# Tuning a minibinder against a mycobacterial amidase

The starting design is a 79-residue minibinder with five helices, modelled against an amidase from an unclassified Mycobacterium.

Target sequence: MTRKHLVWLALGVLVLAGCSTSRPSAGVGAPSVSMSATAPAGPVSGNQVNIDEFAFVPLTLTVAAGTTVTWTNHDEEPHTVAASDGSFRSPGMGTGGTFSHTFSAPGKFDYICSIHPMMHGTVVVTS

Starting design: QSFEEFLESEEFRDFAELLAERFGGVLSDEDFRRFFYHASRTYFRLYKRGKFELIREFVKYLSSPSSSEYLKEYFKYYS

This is the structural model for those sequences.
Amino acid sequence: MTRKHLVWLALGVLVLAGCSTSRPSAGVGAPSVSMSATAPAGPVSGNQVNIDEFAFVPLTLTVAAGTTVTWTNHDEEPHTVAASDGSFRSPGMGTGGTFSHTFSAPGKFDYICSIHPMMHGTVVVTS
Amino acid sequence: QSFEEFLESEEFRDFAELLAERFGGVLSDEDFRRFFYHASRTYFRLYKRGKFELIREFVKYLSSPSSSEYLKEYFKYYS
């Protein structure tokens, strides 16, 4: 199979996708409420992480043990939060979707979006 | 610039060839079309926002052996 043949097939599919909608947003049953997708990431409170423009904001969040952290997705794309050590993993979050996790023990918890693995963040849990 | 106009650009052509070369023989035609659409949409959104460092990381990841794990996670959430 040549690269040119496959590229031409893909272009044909894009025309059809433009006709129907922009959302085979699989795993997210919500109608496309776009208000969260149009907002830039706001200021971060001490236990909130915003997902916007393919970034976790803040990049590093520090909380006390026992804190519940909430992620909110502002992108039109679905995102996840997946701990590198496997200690927590969100389902897919569509636009406006949230995920919460309570950090009961001190530690450093690196995570990624499993769909877009160039996206990374860290929660540091103290005492 | 619209997404459709971007798809005709020389900037996108190199990315489109990467996707076709890397994944075109691995996926069914239907799966490749879905993957191509969403990967191209991701590229476009990063490009439009000037996130060129993230684009480079995305391309590097798609070019690596780890991209087979990416396909598995990708279709879990985009199917």
């Amino acid at each position: 199979m040549t690269r040119k043949h496959l590229v031409w097939l893909a272009l044909g599919v894009l025309v059809l996708a433009g006709c129907s909608t922009s959302r085979p947003s699989a795993g997210v049953g919500a109608p496309s409420v776009s208000m969260s997708a149009t907002a830039p990431a706001g200021p971060v409170s001490g236990n909130q992480v915003n997902i916007d423009e393919f970034a976790f904001v803040p990049l590093t969040l520090t909380v006390a043990a026992g804190t519940t952290v909430t992620w909110t997705n502002h992108d039109e794309e679905p995102h996840t939060v997946a701990a590198s050590d496997g200690s927590f993993r969100s389902p897919g979050m569509g636009t406006g979707g949230t995920f919460s996790h309570t950090f009961s023990a001190p530690g450093k918890f690196d995570y990624i979006c499993s769909i877009h693995p160039m996206m990374h963040g860290t929660v540091v849990v103290t005492s | 610039q619209s997404f459709e106009e971007f798809l005709e650009s020389e900037e996108f052509r190199d990315f489109a060839e990467l996707l076709a070369e890397r994944f075109g023989g691995v996926l069914s035609d239907e799966d490749f079309r879905r993957f191509f659409y969403h990967a191209s949409r991701t590229y476009f959104r990063l490009y439009k926002r000037g996130k060129f460092e993230l684009i480079r990381e995305f391309v590097k990841y798609l070019s690596s052996p780890s991209s087979s794990e990416y396909l598995k996670e990708y279709f879990k959430y985009y199917s």

Binder helices 1 to 3 meet a hydrophobic target helix bearing Leu6, Val7, Ala10, Val13 and Leu14. Helix 3 also reaches the target's loops at Phe54, His116 and the acidic Glu53, Glu76 and Glu77. Helices 4 and 5 cover target Ile115, Pro117 and Met118.

All binding outcomes here are predictions from computed structures, with no measurements behind them. Each candidate mutates the parent, the best binder so far.

## 1. L46A

Problem: What happens when Leu46 in binder helix 3 shrinks to alanine?

Solution: L46A is predicted to diminish binding. Leucine rests against target Phe54, and with alanine the binder cannot be placed reliably. A methyl group is probably too short to cover the ring.

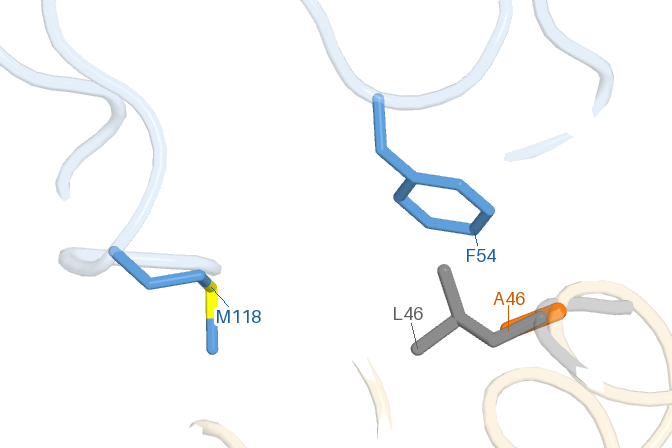
L46A beside target Phe54 and Met118, with the old side chain gray, the new one orange and target residues blue. Only one of the repeated predictions is pictured each time, with dashes for its possible hydrogen bonds; some don't hold up in repeat predictions, and the text doesn't count them.

## 2. R33E and R45N

Problem: What follows if two arginines in binder helix 3 become glutamate and asparagine?

Solution: With R33E and R45N, predicted binding is weaker. In the parent, Arg33 touches target Val13, while Arg45 lies against target Phe54 and forms salt bridges with Glu76 and Glu77. No dependable complex emerges. Losing those bridges is a plausible cause, but neither mutation is tested alone.

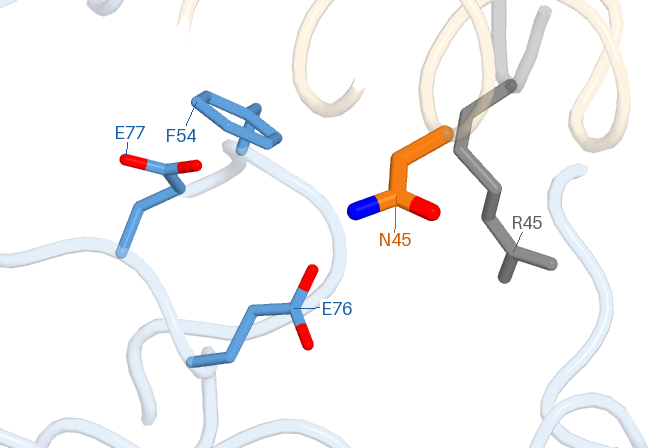
R45N with target Phe54, Glu76 and Glu77.

## 3. A16V

Problem: How does valine compare with alanine at position 16 in binder helix 2?

Solution: A16V is expected to hurt. Alanine sits against target Val7, whereas valine leaves the binder's placement uncertain. Valine branches close to the backbone, which may suit this helical site poorly.

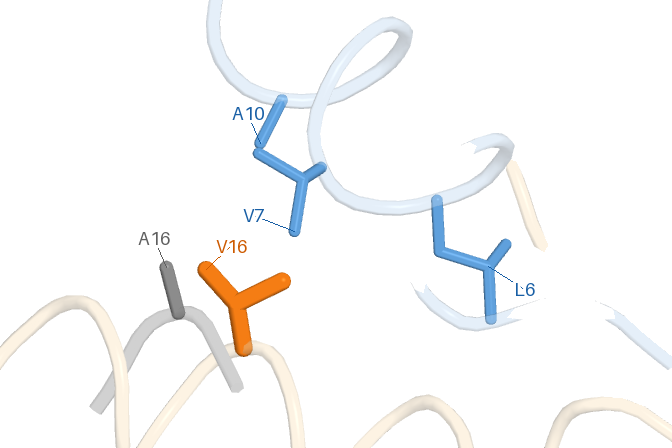
A16V with target Leu6, Val7 and Ala10.

## 4. E69D

Problem: What does shortening Glu69 in binder helix 5 do?

Solution: E69D leaves predicted binding about the same. Neither acid holds a steady contact with the target. The binder shifts, trading some contacts elsewhere for others, and the parent stays.

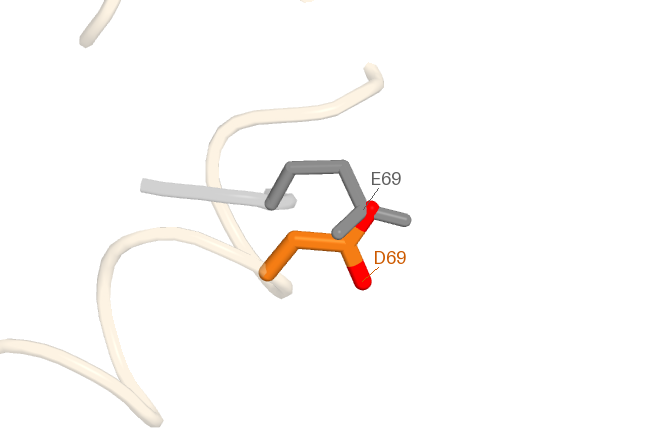
E69D, with no target residue near enough to draw.

## 5. R33V

Problem: What if binder Arg33 becomes a small hydrophobic residue?

Solution: The predicted effect of R33V is neutral. Valine keeps the contact with target Val13 and adds Ala10, while binder Tyr37 loses target Ala17. A positive charge seems unnecessary beside this nonpolar helix.

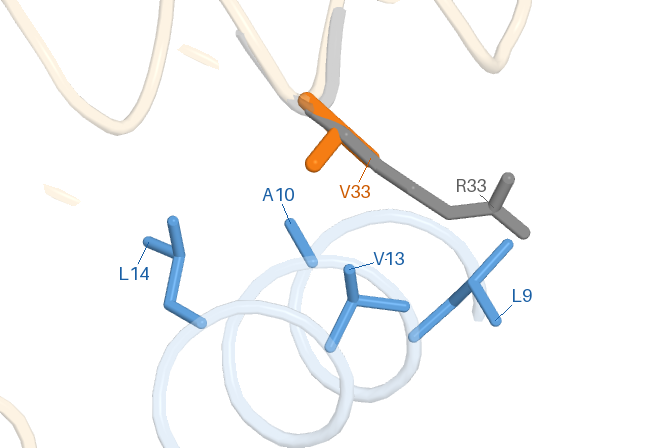
R33V with target Leu9, Ala10, Val13 and Leu14.

## 6. E17D

Problem: How does a shorter acid fare at position 17 in binder helix 2?

Solution: E17D makes little predicted difference. Glutamate only grazes target Arg3 and Val7, and aspartate has no lasting contact, so there is apparently little to lose.

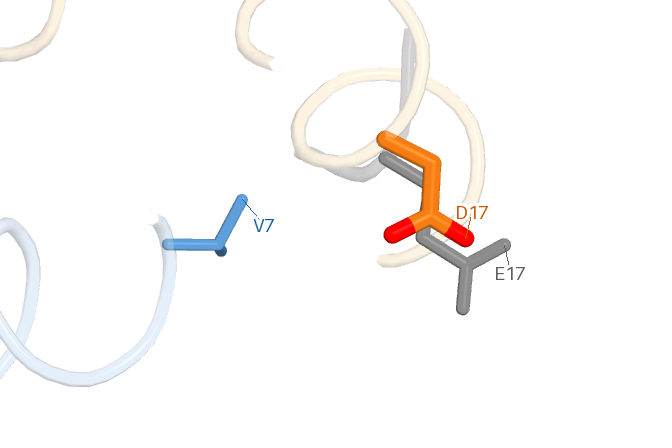
E17D with target Val7.

## 7. A16K

Problem: What does a long, charged lysine do in place of binder Ala16?

Solution: With A16K, predicted binding holds level. The binder shifts, and lysine lies against target Trp8 instead of Val7. Size alone therefore cannot explain the valine result; lysine's flexibility may let it find room.

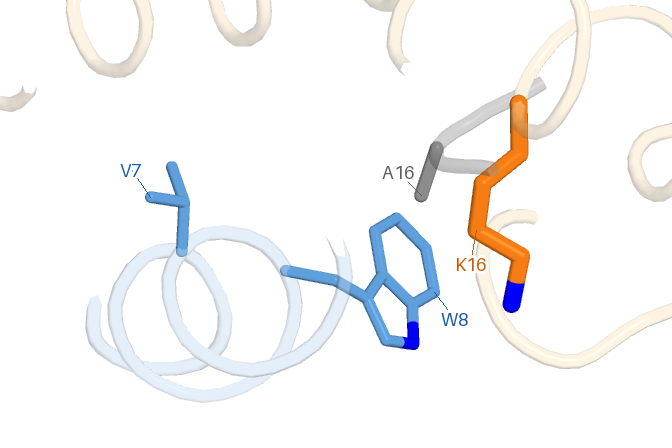
A16K with target Val7 and Trp8.

## 8. A20I and K51H

Problem: What comes of pairing isoleucine in binder helix 2 with histidine in the loop after helix 3?

Solution: A20I with K51H is expected to change little. Isoleucine touches target Leu6, as alanine does, and histidine replaces lysine's salt bridge to target Glu53 with a hydrogen bond. Both may be neutral, or their effects may cancel.

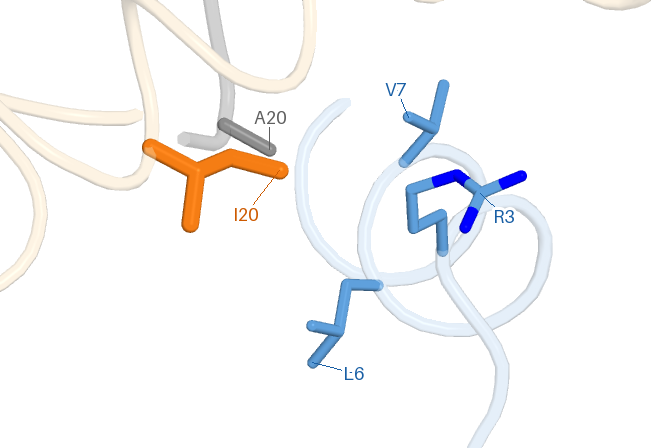
A20I with target Arg3, Leu6 and Val7.

## 9. R33K

Problem: Does it matter which basic residue occupies binder position 33?

Solution: R33K brings no clear predicted change. Lysine leans on target Val13 just as arginine does, presumably through its hydrocarbon stem.

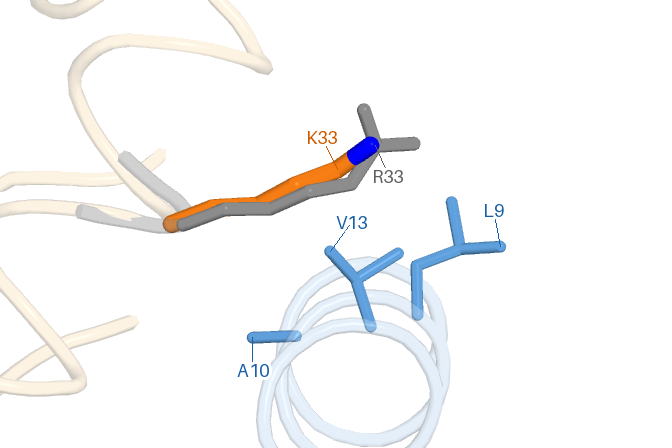
R33K with target Leu9, Ala10 and Val13.

## 10. E73F

Problem: What happens when an aromatic ring replaces Glu73 in binder helix 5?

Solution: E73F gives a predicted loss. Glutamate forms a salt bridge with target Arg89 and a hydrogen bond to Ser114. Phenylalanine can supply neither, which may be why this candidate finds no convincing fit. The starting design remains the parent.

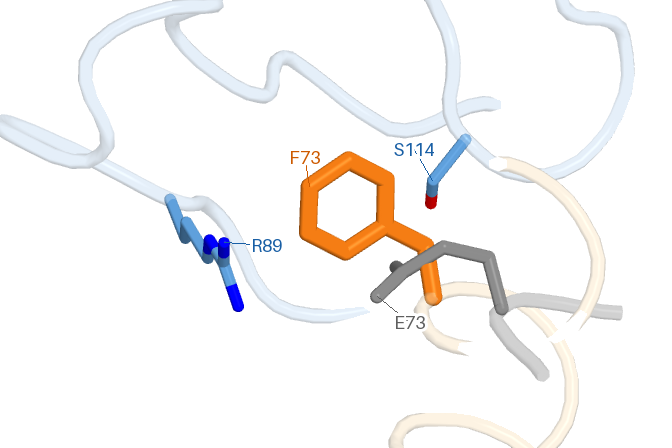
E73F with target Arg89 and Ser114.

## 11. R49L

Problem: How does leucine fare in place of Arg49 in binder helix 3?

Solution: R49L is predicted to boost binding, and this candidate becomes the parent. Leucine gives up arginine's salt bridge to target Glu53 but still touches that residue and adds Phe54. Binder Lys51 also trades its bridge to Glu53 for a hydrogen bond to that residue's backbone. Covering the aromatic ring seems worth more than these charge pairs.

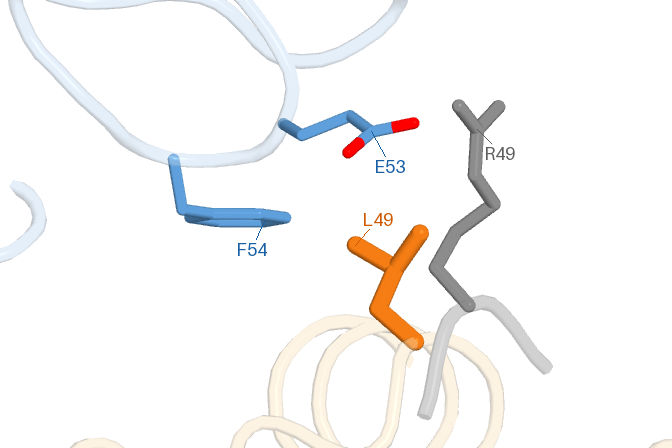
R49L with target Glu53 and Phe54.

## 12. K76Q

Problem: What does removing the charge of Lys76 in binder helix 5 do?

Solution: K76Q leaves predicted binding essentially unchanged. Lysine sits near the likewise positive target Arg89, while glutamine makes no persistent contact. Any relief from repulsion may be small, or offset as binder Glu73 loses its packing against target Ser114.

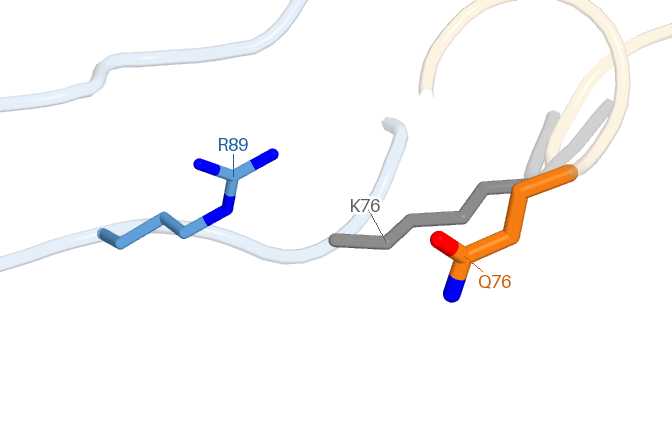
K76Q with target Arg89.

## 13. H38F

Problem: What if His38 in binder helix 3 becomes phenylalanine?

Solution: H38F is expected to help and is carried forward. Histidine has no stable partner on the target, whereas phenylalanine settles against target Ile115 and His116. Binder Leu54 also reaches target Phe54. The added nonpolar packing appears to outweigh the hydrogen bonds lost by binder Lys51 and Glu73.

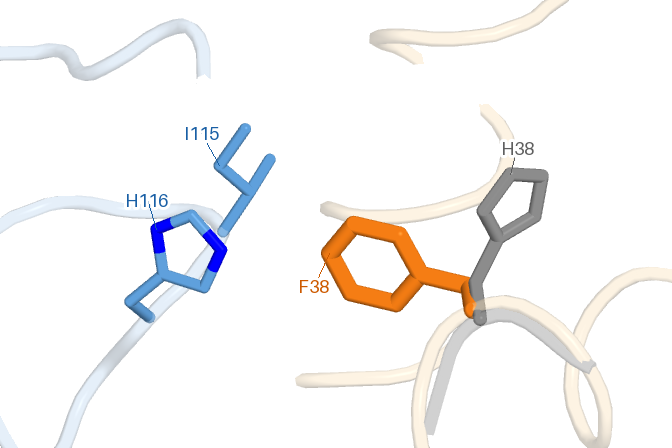
H38F with target Ile115 and His116.

## 14. F38L

Problem: How does leucine compare with the new binder Phe38?

Solution: The predicted effect of F38L is negative, so phenylalanine stays. Leucine loses hold of target Ile115 and His116, and the binder shifts, bringing its Tyr74 and Tyr78 onto that isoleucine. Hydrophobicity alone seems insufficient; the ring's reach and shape probably matter.

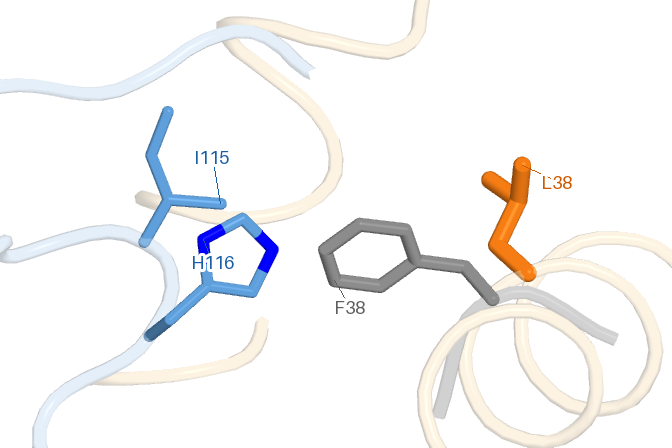
F38L with target Ile115 and His116.

## 15. L49I

Problem: What follows when binder Leu49 becomes its isomer, isoleucine?

Solution: L49I roughly matches the parent in predicted binding and is not adopted. Isoleucine touches target Glu53 but not Phe54, so contact with that ring may not fully explain leucine's advantage over arginine.

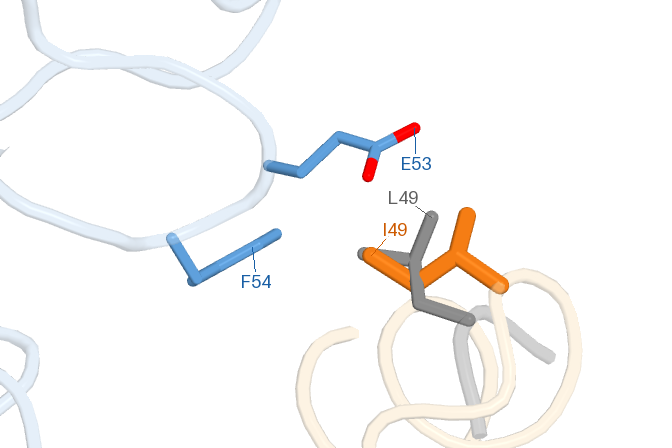
L49I with target Glu53 and Phe54.

## 16. E57D

Problem: What does trimming Glu57 in binder helix 4 to aspartate do?

Solution: E57D is predicted to be neutral. Glutamate brushes target Met118 and His120, and aspartate brushes only Met118. Such glancing contacts probably contribute little.

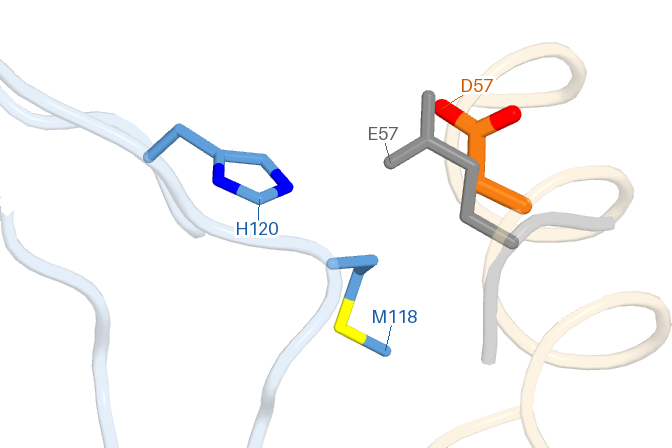
E57D with target Met118 and His120.

## 17. Y61I and S79Q

Problem: What happens with isoleucine at position 61 in binder helix 4 and glutamine at the binder's C terminus?

Solution: Y61I with S79Q yields a predicted gain, and both are kept. Isoleucine retains tyrosine's contact with target Pro117 and adds Met118. The binder shifts, bringing its Phe32 onto target Leu6 and its Phe36 onto target Val7. Neither residue at binder position 79 engages the target steadily, but the mutations arrive together, so the gain belongs to the pair.

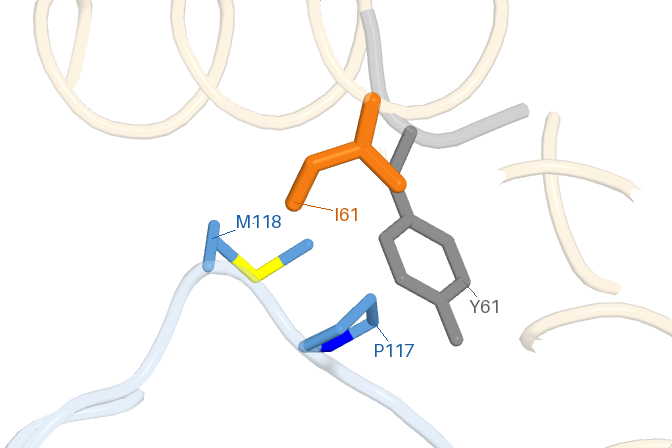
Y61I with target Pro117 and Met118.

## What the target wants

The best design carries H38F, R49L, Y61I and S79Q. Its predicted binding is far stronger than the starting design's, and its interface is modelled with confidence.

Final design: QSFEEFLESEEFRDFAELLAERFGGVLSDEDFRRFFYFASRTYFRLYKLGKFELIREFVKILSSPSSSEYLKEYFKYYQ

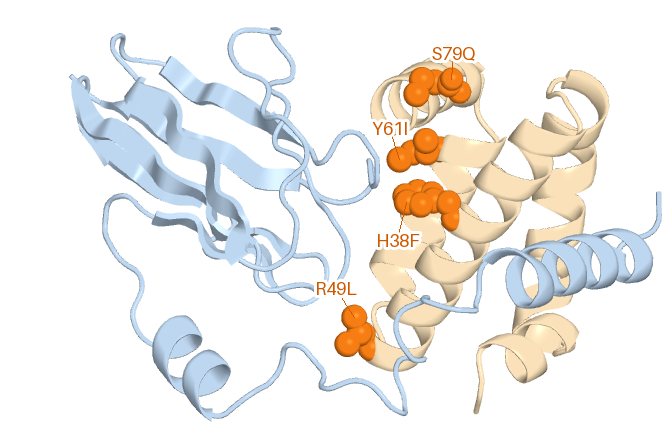
The final complex, with the target pale blue, the binder pale orange and side chains that differ from the start as orange spheres.

The predictions favor nonpolar cover for the target's loops. Around target Phe54, that means binder Leu46 and either leucine or isoleucine at position 49. Along target Ile115 to Met118, it means binder Phe38, supported by Phe58, Tyr70, Tyr77 and Ile61, the last tested only alongside Gln79.

They also favor keeping binder Glu73 opposite target Arg89 and, less certainly, binder Arg45 opposite target Glu76 and Glu77. The surface facing the target's hydrophobic helix is more permissive: binder Phe32, Phe36 and Tyr37 provide packing, and position 33 accepts arginine, lysine or valine.

In the binder, the predictions argue against alanine at 46, leucine at 38, valine at 16, phenylalanine at 73, and R33E combined with R45N. Shortening acids at the fringe of the interface offers no predicted benefit.